# Recognition of an aromatic and acidic surface on Daro_3028

Exposed aromatic rings set among charged side chains pose a double problem: a partner must cover the rings while compensating nearby polar groups for the water they lose. The nucleotide-binding protein Daro_3028, from Dechloromonas aromatica, presented such a site to an 81-residue helical minibinder. All structures and outcomes described here were computed and remain unverified by experiment.

Target sequence: MPSFDFTSEADMVGLKNAIDVTSRQIDNRYDFKGTSAKVELNEKDKVITLWGDSDFQLDQIKDLLFPAMEKKEKESVKRLDHQKVVSVSGNKVKQEMKIKDGIDSDLAKKIVKLVKDGKLKVQASIQGDTVRVQGAKRDDLQGCIALITKSITDFPIKYGNFRD

Starting binder: MGGLNYDQAKAVFLALLRIARRLLERSRNRFGKEDPRTKKAERRIRKIIAEAQTAHDNRDTAAFIRLAYEAIETIQYFQSL

Predicted structure:
């Protein structure tokens, strides 16, 4: 029976590379010299942390980071769950951004419901951090992809693992 | 500011940029990030920063002198608000 998976595995290697590029840009930037500007990735916790002298400087770091992320993985900035900017000692600020990797339970349930409500001739099932879609006809699978891609635009949804 | 060497011109510019950045932060706090006055000032500062990158890469003393005057104009704009 034809099938495929909806997935959203983050490219963590590409992300690490984007962080490294951004860190080097910060280190070489004439206008960041002598400031607290800094970007770090905690791969284990999947958290990006920004430090700066002001909210504006955090925005400047994002101007470097986000294009570098998008270059490695299209729409990857949509994975970021921006935490509140907080004050730290020395009149500095920091902001954490949590990285969403895979399709979480709420999003998976939303996909399944959209498929059901769309009256598509396919069956969708939650498979950990992915959603499997099975149907008799490839055209029905393509219709499902079109529906979900149109309906979910605030998170990077990928599709693959096509089987007959 | 005639007669300045490269390092002096860059240092003057960076001091003025620091002041302009502080005033931008005050504008964000006073009027909000999305206020047209704040956005106009931020747009000017971002342009100055981008042009200064070119001046830095080329070690262009005259460009840093010109950019110092532009930073002064930006500071004067903030003071008029």

Initially, binder residues including L14, A52, Q53 and H56 surrounded target Y30, while L24, R28, E42, I45 and R46 enclosed target F56. Salt bridges joined binder R21 to target D31, binder R28 and K33 to target D59, and binder R46 to target D63. Each candidate was compared with its parent, the best design up to that point.

## I49→Q + A52→G

With I49→Q + A52→G, the binder was predicted to engage the target more readily. In helix 2, glutamine kept the backbone hydrogen bond to target Y30 and added a hydrogen bond to target Q60, while glycine gave up most of alanine's contact with Y30. Binder F64 also settled against that tyrosine, and L14 against target D31. The amide plausibly suited these polar surroundings, though neither substitution was tested alone. Both were carried forward.

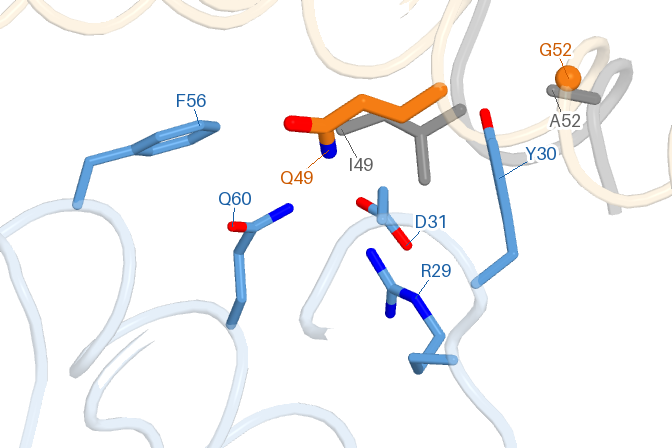
I49→Q + A52→G near target Y30, D31 and Q60, with old side chains gray, new ones orange and target residues blue. Only one of the repeated predictions is pictured each time, with dashes for its possible hydrogen bonds; the text counts only contacts that most of the models share.

## E25→Y + H56→F

The E25→Y + H56→F pair severely compromised predicted affinity. In the parent, E25 in helix 1 lay near the like charge of target D55, and H56 in helix 2 rested on target Y30. The candidate yielded no reliable bound arrangement, so its contacts could not explain the decline.

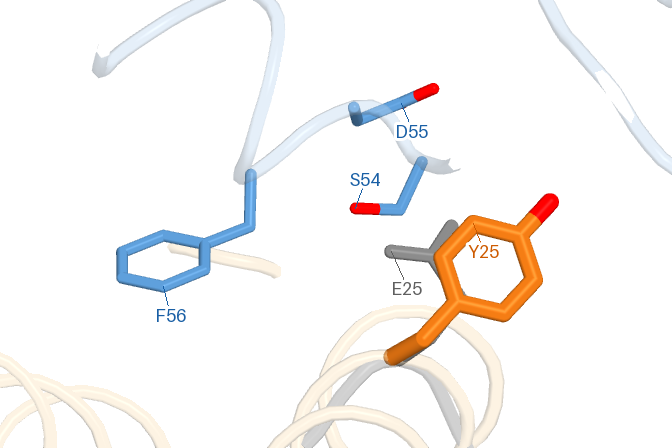
E25→Y, overlaid on the parent's pose, beside target S54, D55 and F56.

## F13→H + Q49→T

F13→H + Q49→T likely made a far better binder than the parent. In helix 1, histidine preserved phenylalanine's packing against target Y30 and added a hydrogen bond to it. Threonine lost the bonds to target Y30 and Q60 and lay against target D31 instead. A polar ring can satisfy a tyrosine while covering it, which may explain the gain, although the two effects were not separated. This candidate became the parent.

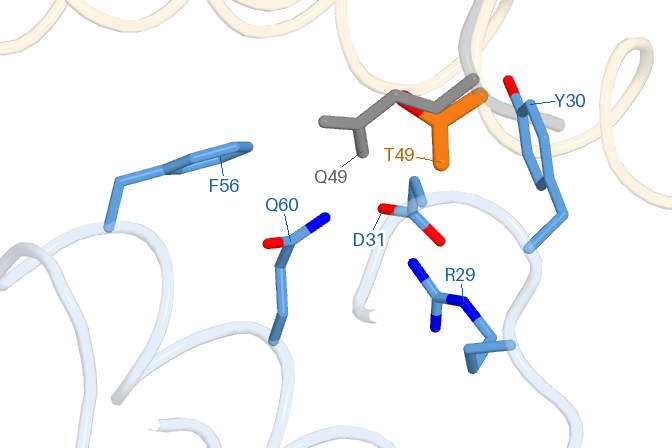
Q49→T among target Y30, D31 and Q60.

## E25→S + G52→L

E25→S + G52→L likely disfavored complex formation, and strongly. Serine removed the acid near target D55, but neither new side chain held a lasting contact. Binder R21 lost its salt bridge to target D31, and R28 its packing on target F56. Leucine may have been too bulky where glycine had only grazed target Y30. The parent was kept.

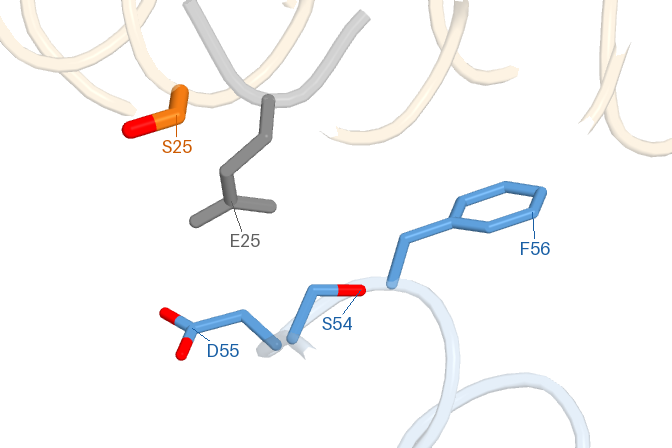
E25→S beside target S54, D55 and F56.

## R28→H + H56→E

R28→H + H56→E was expected to weaken the complex greatly. From helix 1, arginine had both covered target F56 and paired with target D59; the shorter, largely neutral histidine scarcely reached the ring and formed no salt bridge. Glutamate still lay on target Y30, but binder Q53 lost its bond to the backbone of target N28. Losing arginine's dual role was a plausible cause.

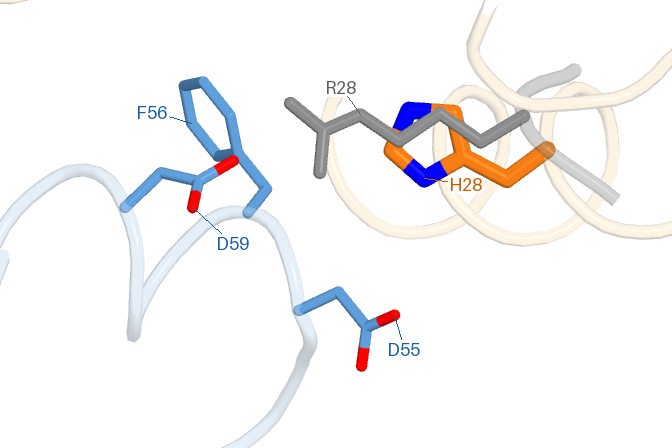
R28→H near target D55, F56 and D59.

## E25→K + F64→I

When E25→K + F64→I was introduced, the computed verdict was impaired binding. Lysine reversed the charge near target D55 but formed no salt bridge, merely brushing target D53, S54 and N91. In helix 3, isoleucine lost phenylalanine's contact with target Y30. Any electrostatic relief apparently failed to repay the lost packing.

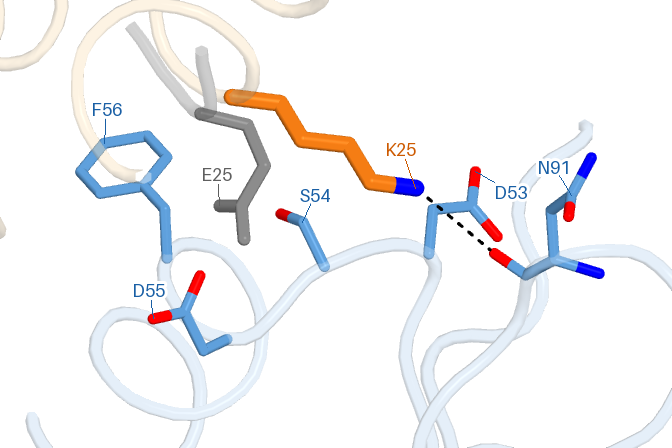
E25→K near target D53, S54, D55 and N91.

## K10→A + R21→T

Carrying K10→A + R21→T, the binder was predicted to bind about as before. K10 in helix 1 had only skimmed target Y30. Threonine surrendered arginine's salt bridge and hydrogen bond to target D31, but escaped the like charge of target R29 and met target F56. Binder R18 meanwhile bonded to the target backbone at D31 and K33. Gains and losses seemingly balanced, and the parent stayed.

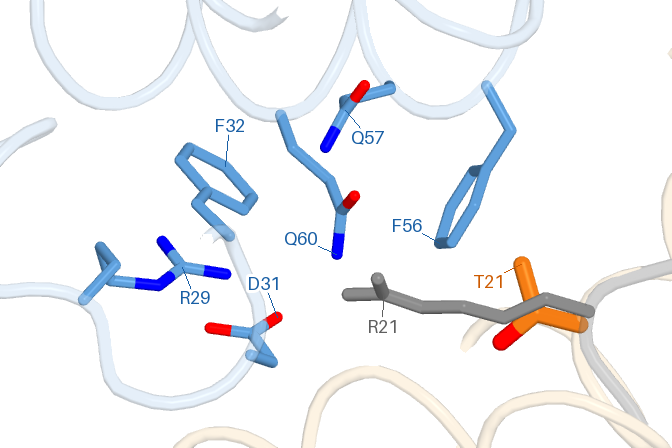
R21→T among target R29, D31 and F56.

## R21→L + Q53→E

The R21→L + Q53→E pair left modelled affinity essentially intact. Leucine exchanged arginine's bonds to target D31 for nonpolar contact with target F56. In helix 2, glutamate, lacking glutamine's donor group, lost the hydrogen bonds to the target backbone at N28 and Y30 but paired with target R29. These trades appeared to cancel, and the candidate was not adopted.

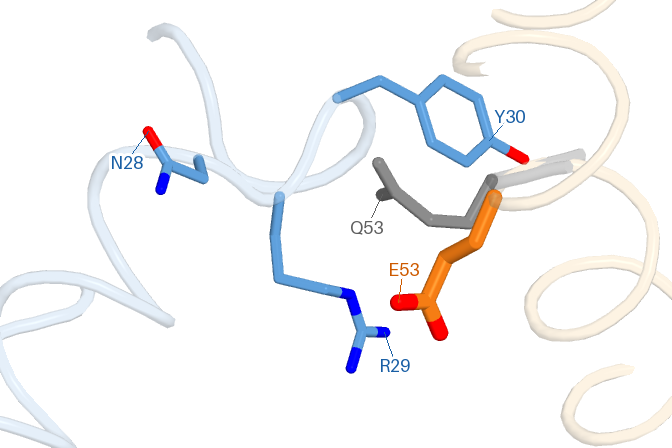
Q53→E beside target N28, R29 and Y30.

## R28→K + F64→R

R28→K + F64→R likely gave a far poorer binder than the parent. Lysine kept the charge but not the flat guanidinium group at a position serving target F56 and D59, and arginine put a charge where phenylalanine had met target Y30. No dependable complex emerged to show which mattered more.

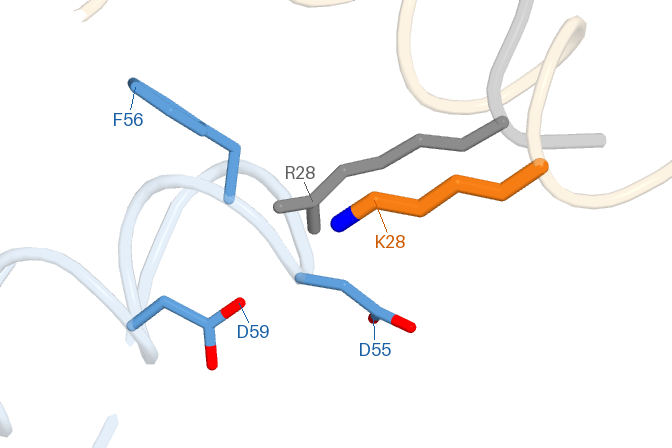
R28→K near target D55, F56 and D59.

## L14→F + G52→Y

L14→F + G52→Y likely hindered complex formation severely. Both substitutions placed large rings near target Y30, which leucine had packed against and glycine had hardly reached. Crowding was a reasonable inference, but the candidate could not be placed on the target with confidence.

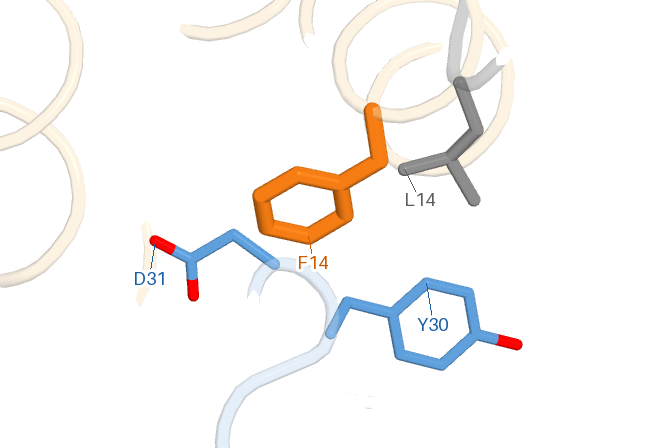
L14→F beside target Y30 and D31.

## R21→L + T49→Q

R21→L + T49→Q was expected to strengthen the complex. Leucine again traded the salt bridge to target D31 for packing on target F56, removing a positive charge near target R29. Where threonine had simply leaned on D31, the longer glutamine hydrogen-bonded to it and to target Q60. The substitutions may have been complementary, one covering the ring and the other satisfying the acid that arginine had left. This candidate became the parent.

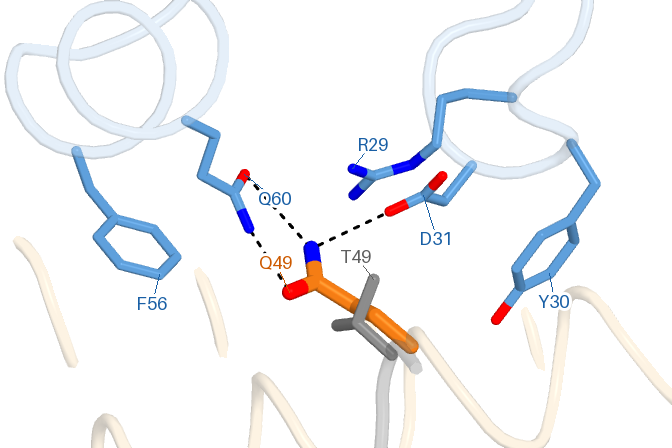
T49→Q among target Y30, D31, F56 and Q60.

## R46→Y + F64→I

With R46→Y + F64→I introduced, the prediction was poorer binding. In helix 2, tyrosine touched target F56 and Q60 but replaced arginine's salt bridge to target D63 with a hydrogen bond. Isoleucine again failed to hold target Y30. Either loss could have accounted for the result.

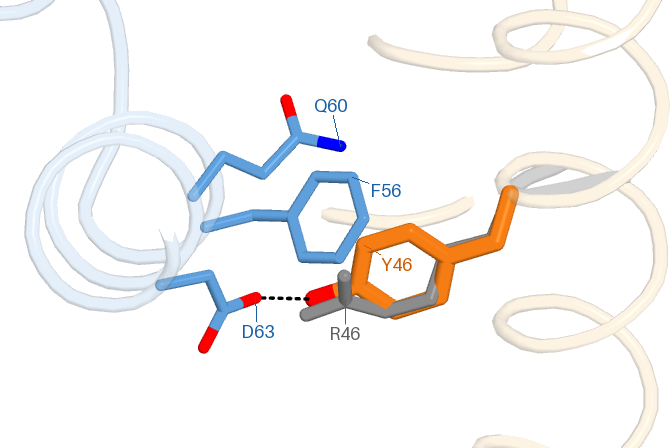
R46→Y near target F56, Q60 and D63.

## E42→Y + Q49→R

Bearing E42→Y + Q49→R, the binder was predicted to engage the target much less readily. Tyrosine in helix 2 kept glutamate's contact with target F56 and bonded to target D59. Arginine paired with target D31 and packed broadly, but lost the hydrogen bond to target Q60 and approached the positive target R29. Binder Q53 also let go of target N28. Repulsion and disturbed hydrogen bonding may have outweighed the added contacts.

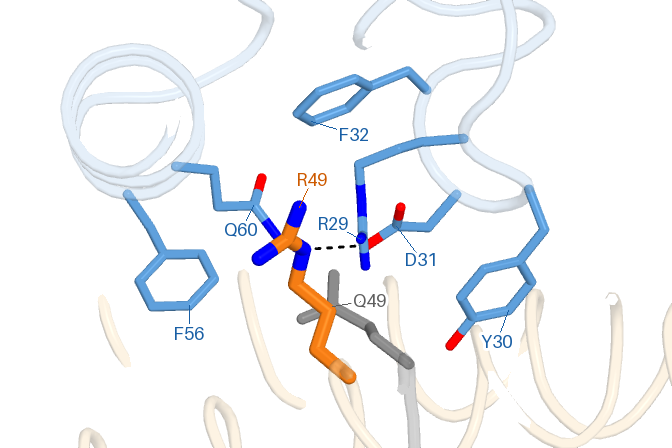
Q49→R among target R29, D31, F32, F56 and Q60.

## E25→K + E42→F

The E25→K + E42→F pair sharply reduced predicted affinity. Lysine lost glutamate's packing on target S54 and found no partner. Phenylalanine lay on target F56, as glutamate had, while binder I45 gained contact with that ring and R46 lost it. These modest shifts did not readily explain so large a decline.

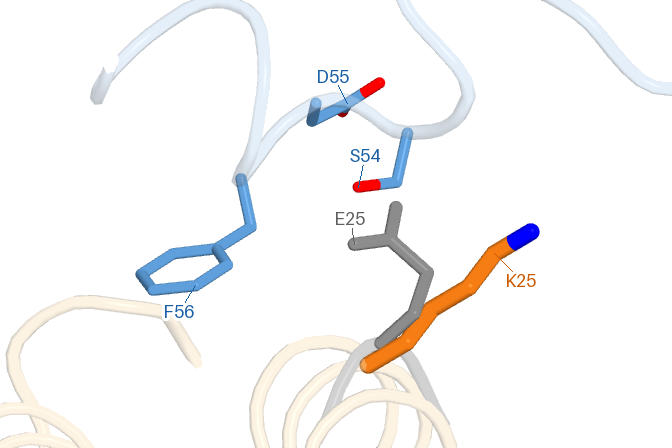
E25→K beside target S54, D55 and F56.

## L24→R + Q53→Y

L24→R + Q53→Y likely produced a much weaker binder than the parent. Arginine brought charge to a nonpolar contact between helix 1 and target F56, and tyrosine removed the amide that had bonded to the target backbone at N28 and Y30. Both were plausible liabilities, but no trustworthy pose was obtained.

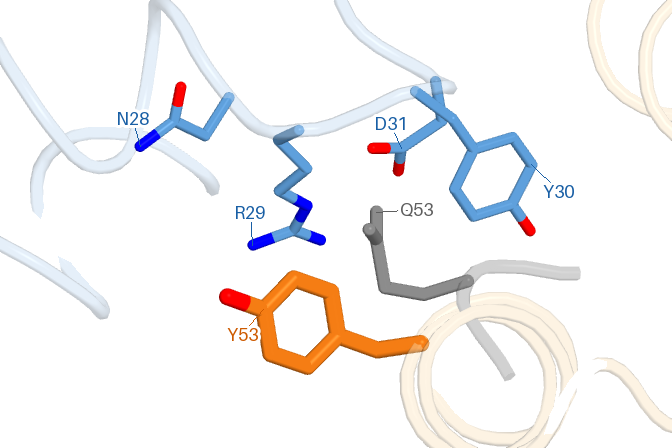
Q53→Y near target N28, R29 and Y30.

## H13→L + K33→N

H13→L + K33→N likely disfavored complex formation to a large degree. Leucine kept neither histidine's hydrogen bond nor its packing with target Y30, and asparagine in the binder's loop lost the salt bridge to target D59. The binder adopted a different pose, perhaps because anchors on both sides of the site had gone together.

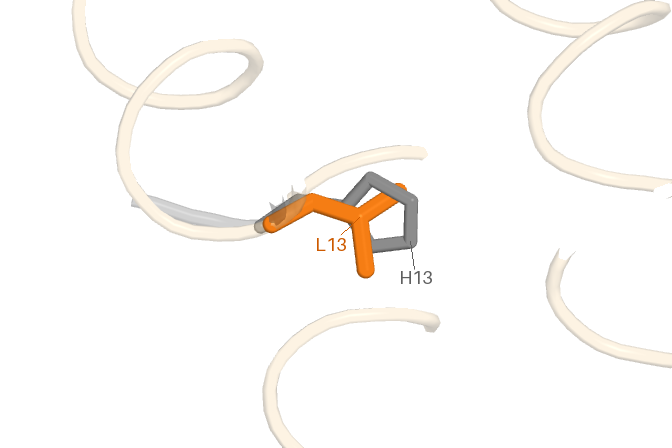
H13→L, with the parent overlaid on the candidate's pose and no target residue near enough to show.

## L17→F + Q53→I

L17→F + Q53→I was expected to weaken the complex. Phenylalanine in helix 1 lost even leucine's faint contact with target Y30 and D31. Isoleucine rested on target R29 but could not reproduce glutamine's hydrogen bonds to the target backbone, and binder L14 slipped off target Y30. A looser hold around that tyrosine probably contributed, and the parent was retained.

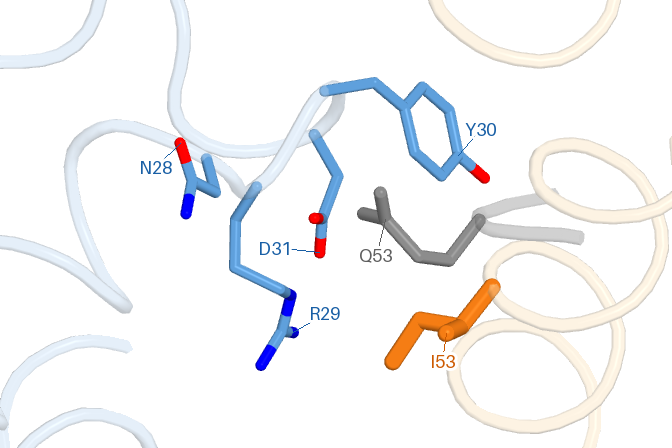
Q53→I beside target N28, R29 and Y30.

## What the predictions favored

The best design was the candidate made by R21→L + T49→Q. It differed from the start by F13→H + R21→L + I49→Q + A52→G and was predicted to bind far better, with a confidently modelled interface.

Final binder: MGGLNYDQAKAVHLALLRIALRLLERSRNRFGKEDPRTKKAERRIRKIQAEGQTAHDNRDTAAFIRLAYEAIETIQYFQSL

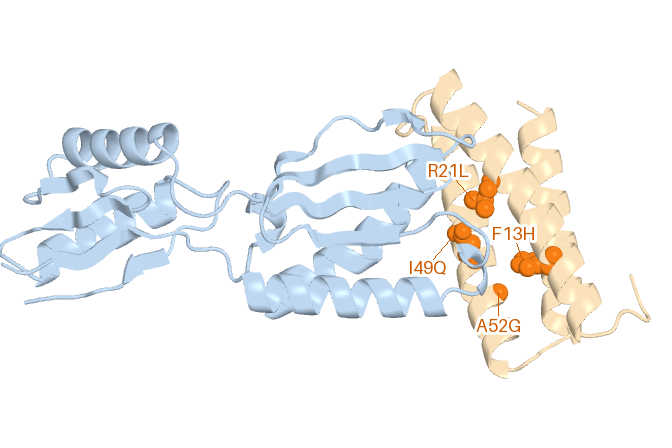
The final complex, with the target pale blue, the binder pale orange and side chains that differ from the start as orange spheres.

Around target Y30, the predictions favored a hydrogen-bonding ring at binder position 13, packing from L14, H56 and F64, and minimal bulk at 52. Neutral amides suited the adjoining polar groups, with binder Q49 bonding to target D31 and Q60, and binder Q53 to the target backbone. Around target F56, they favored leucines at binder positions 21 and 24, although 21 was tolerant, and arginines at 28 and 46 that covered the ring while pairing with target D59 and D63. Binder K33 supplied a further positive partner for D59.

Because substitutions came in pairs, individual liabilities remained inferences. The predictions argued against large side chains at binder position 52, arginine at 24 or 49, hydrophobic replacements at 53, and the loss of R28 or F64. Despite the target's acidity, every candidate that replaced binder E25 or E42 also fared worse, so charge alone was a poor guide to this site.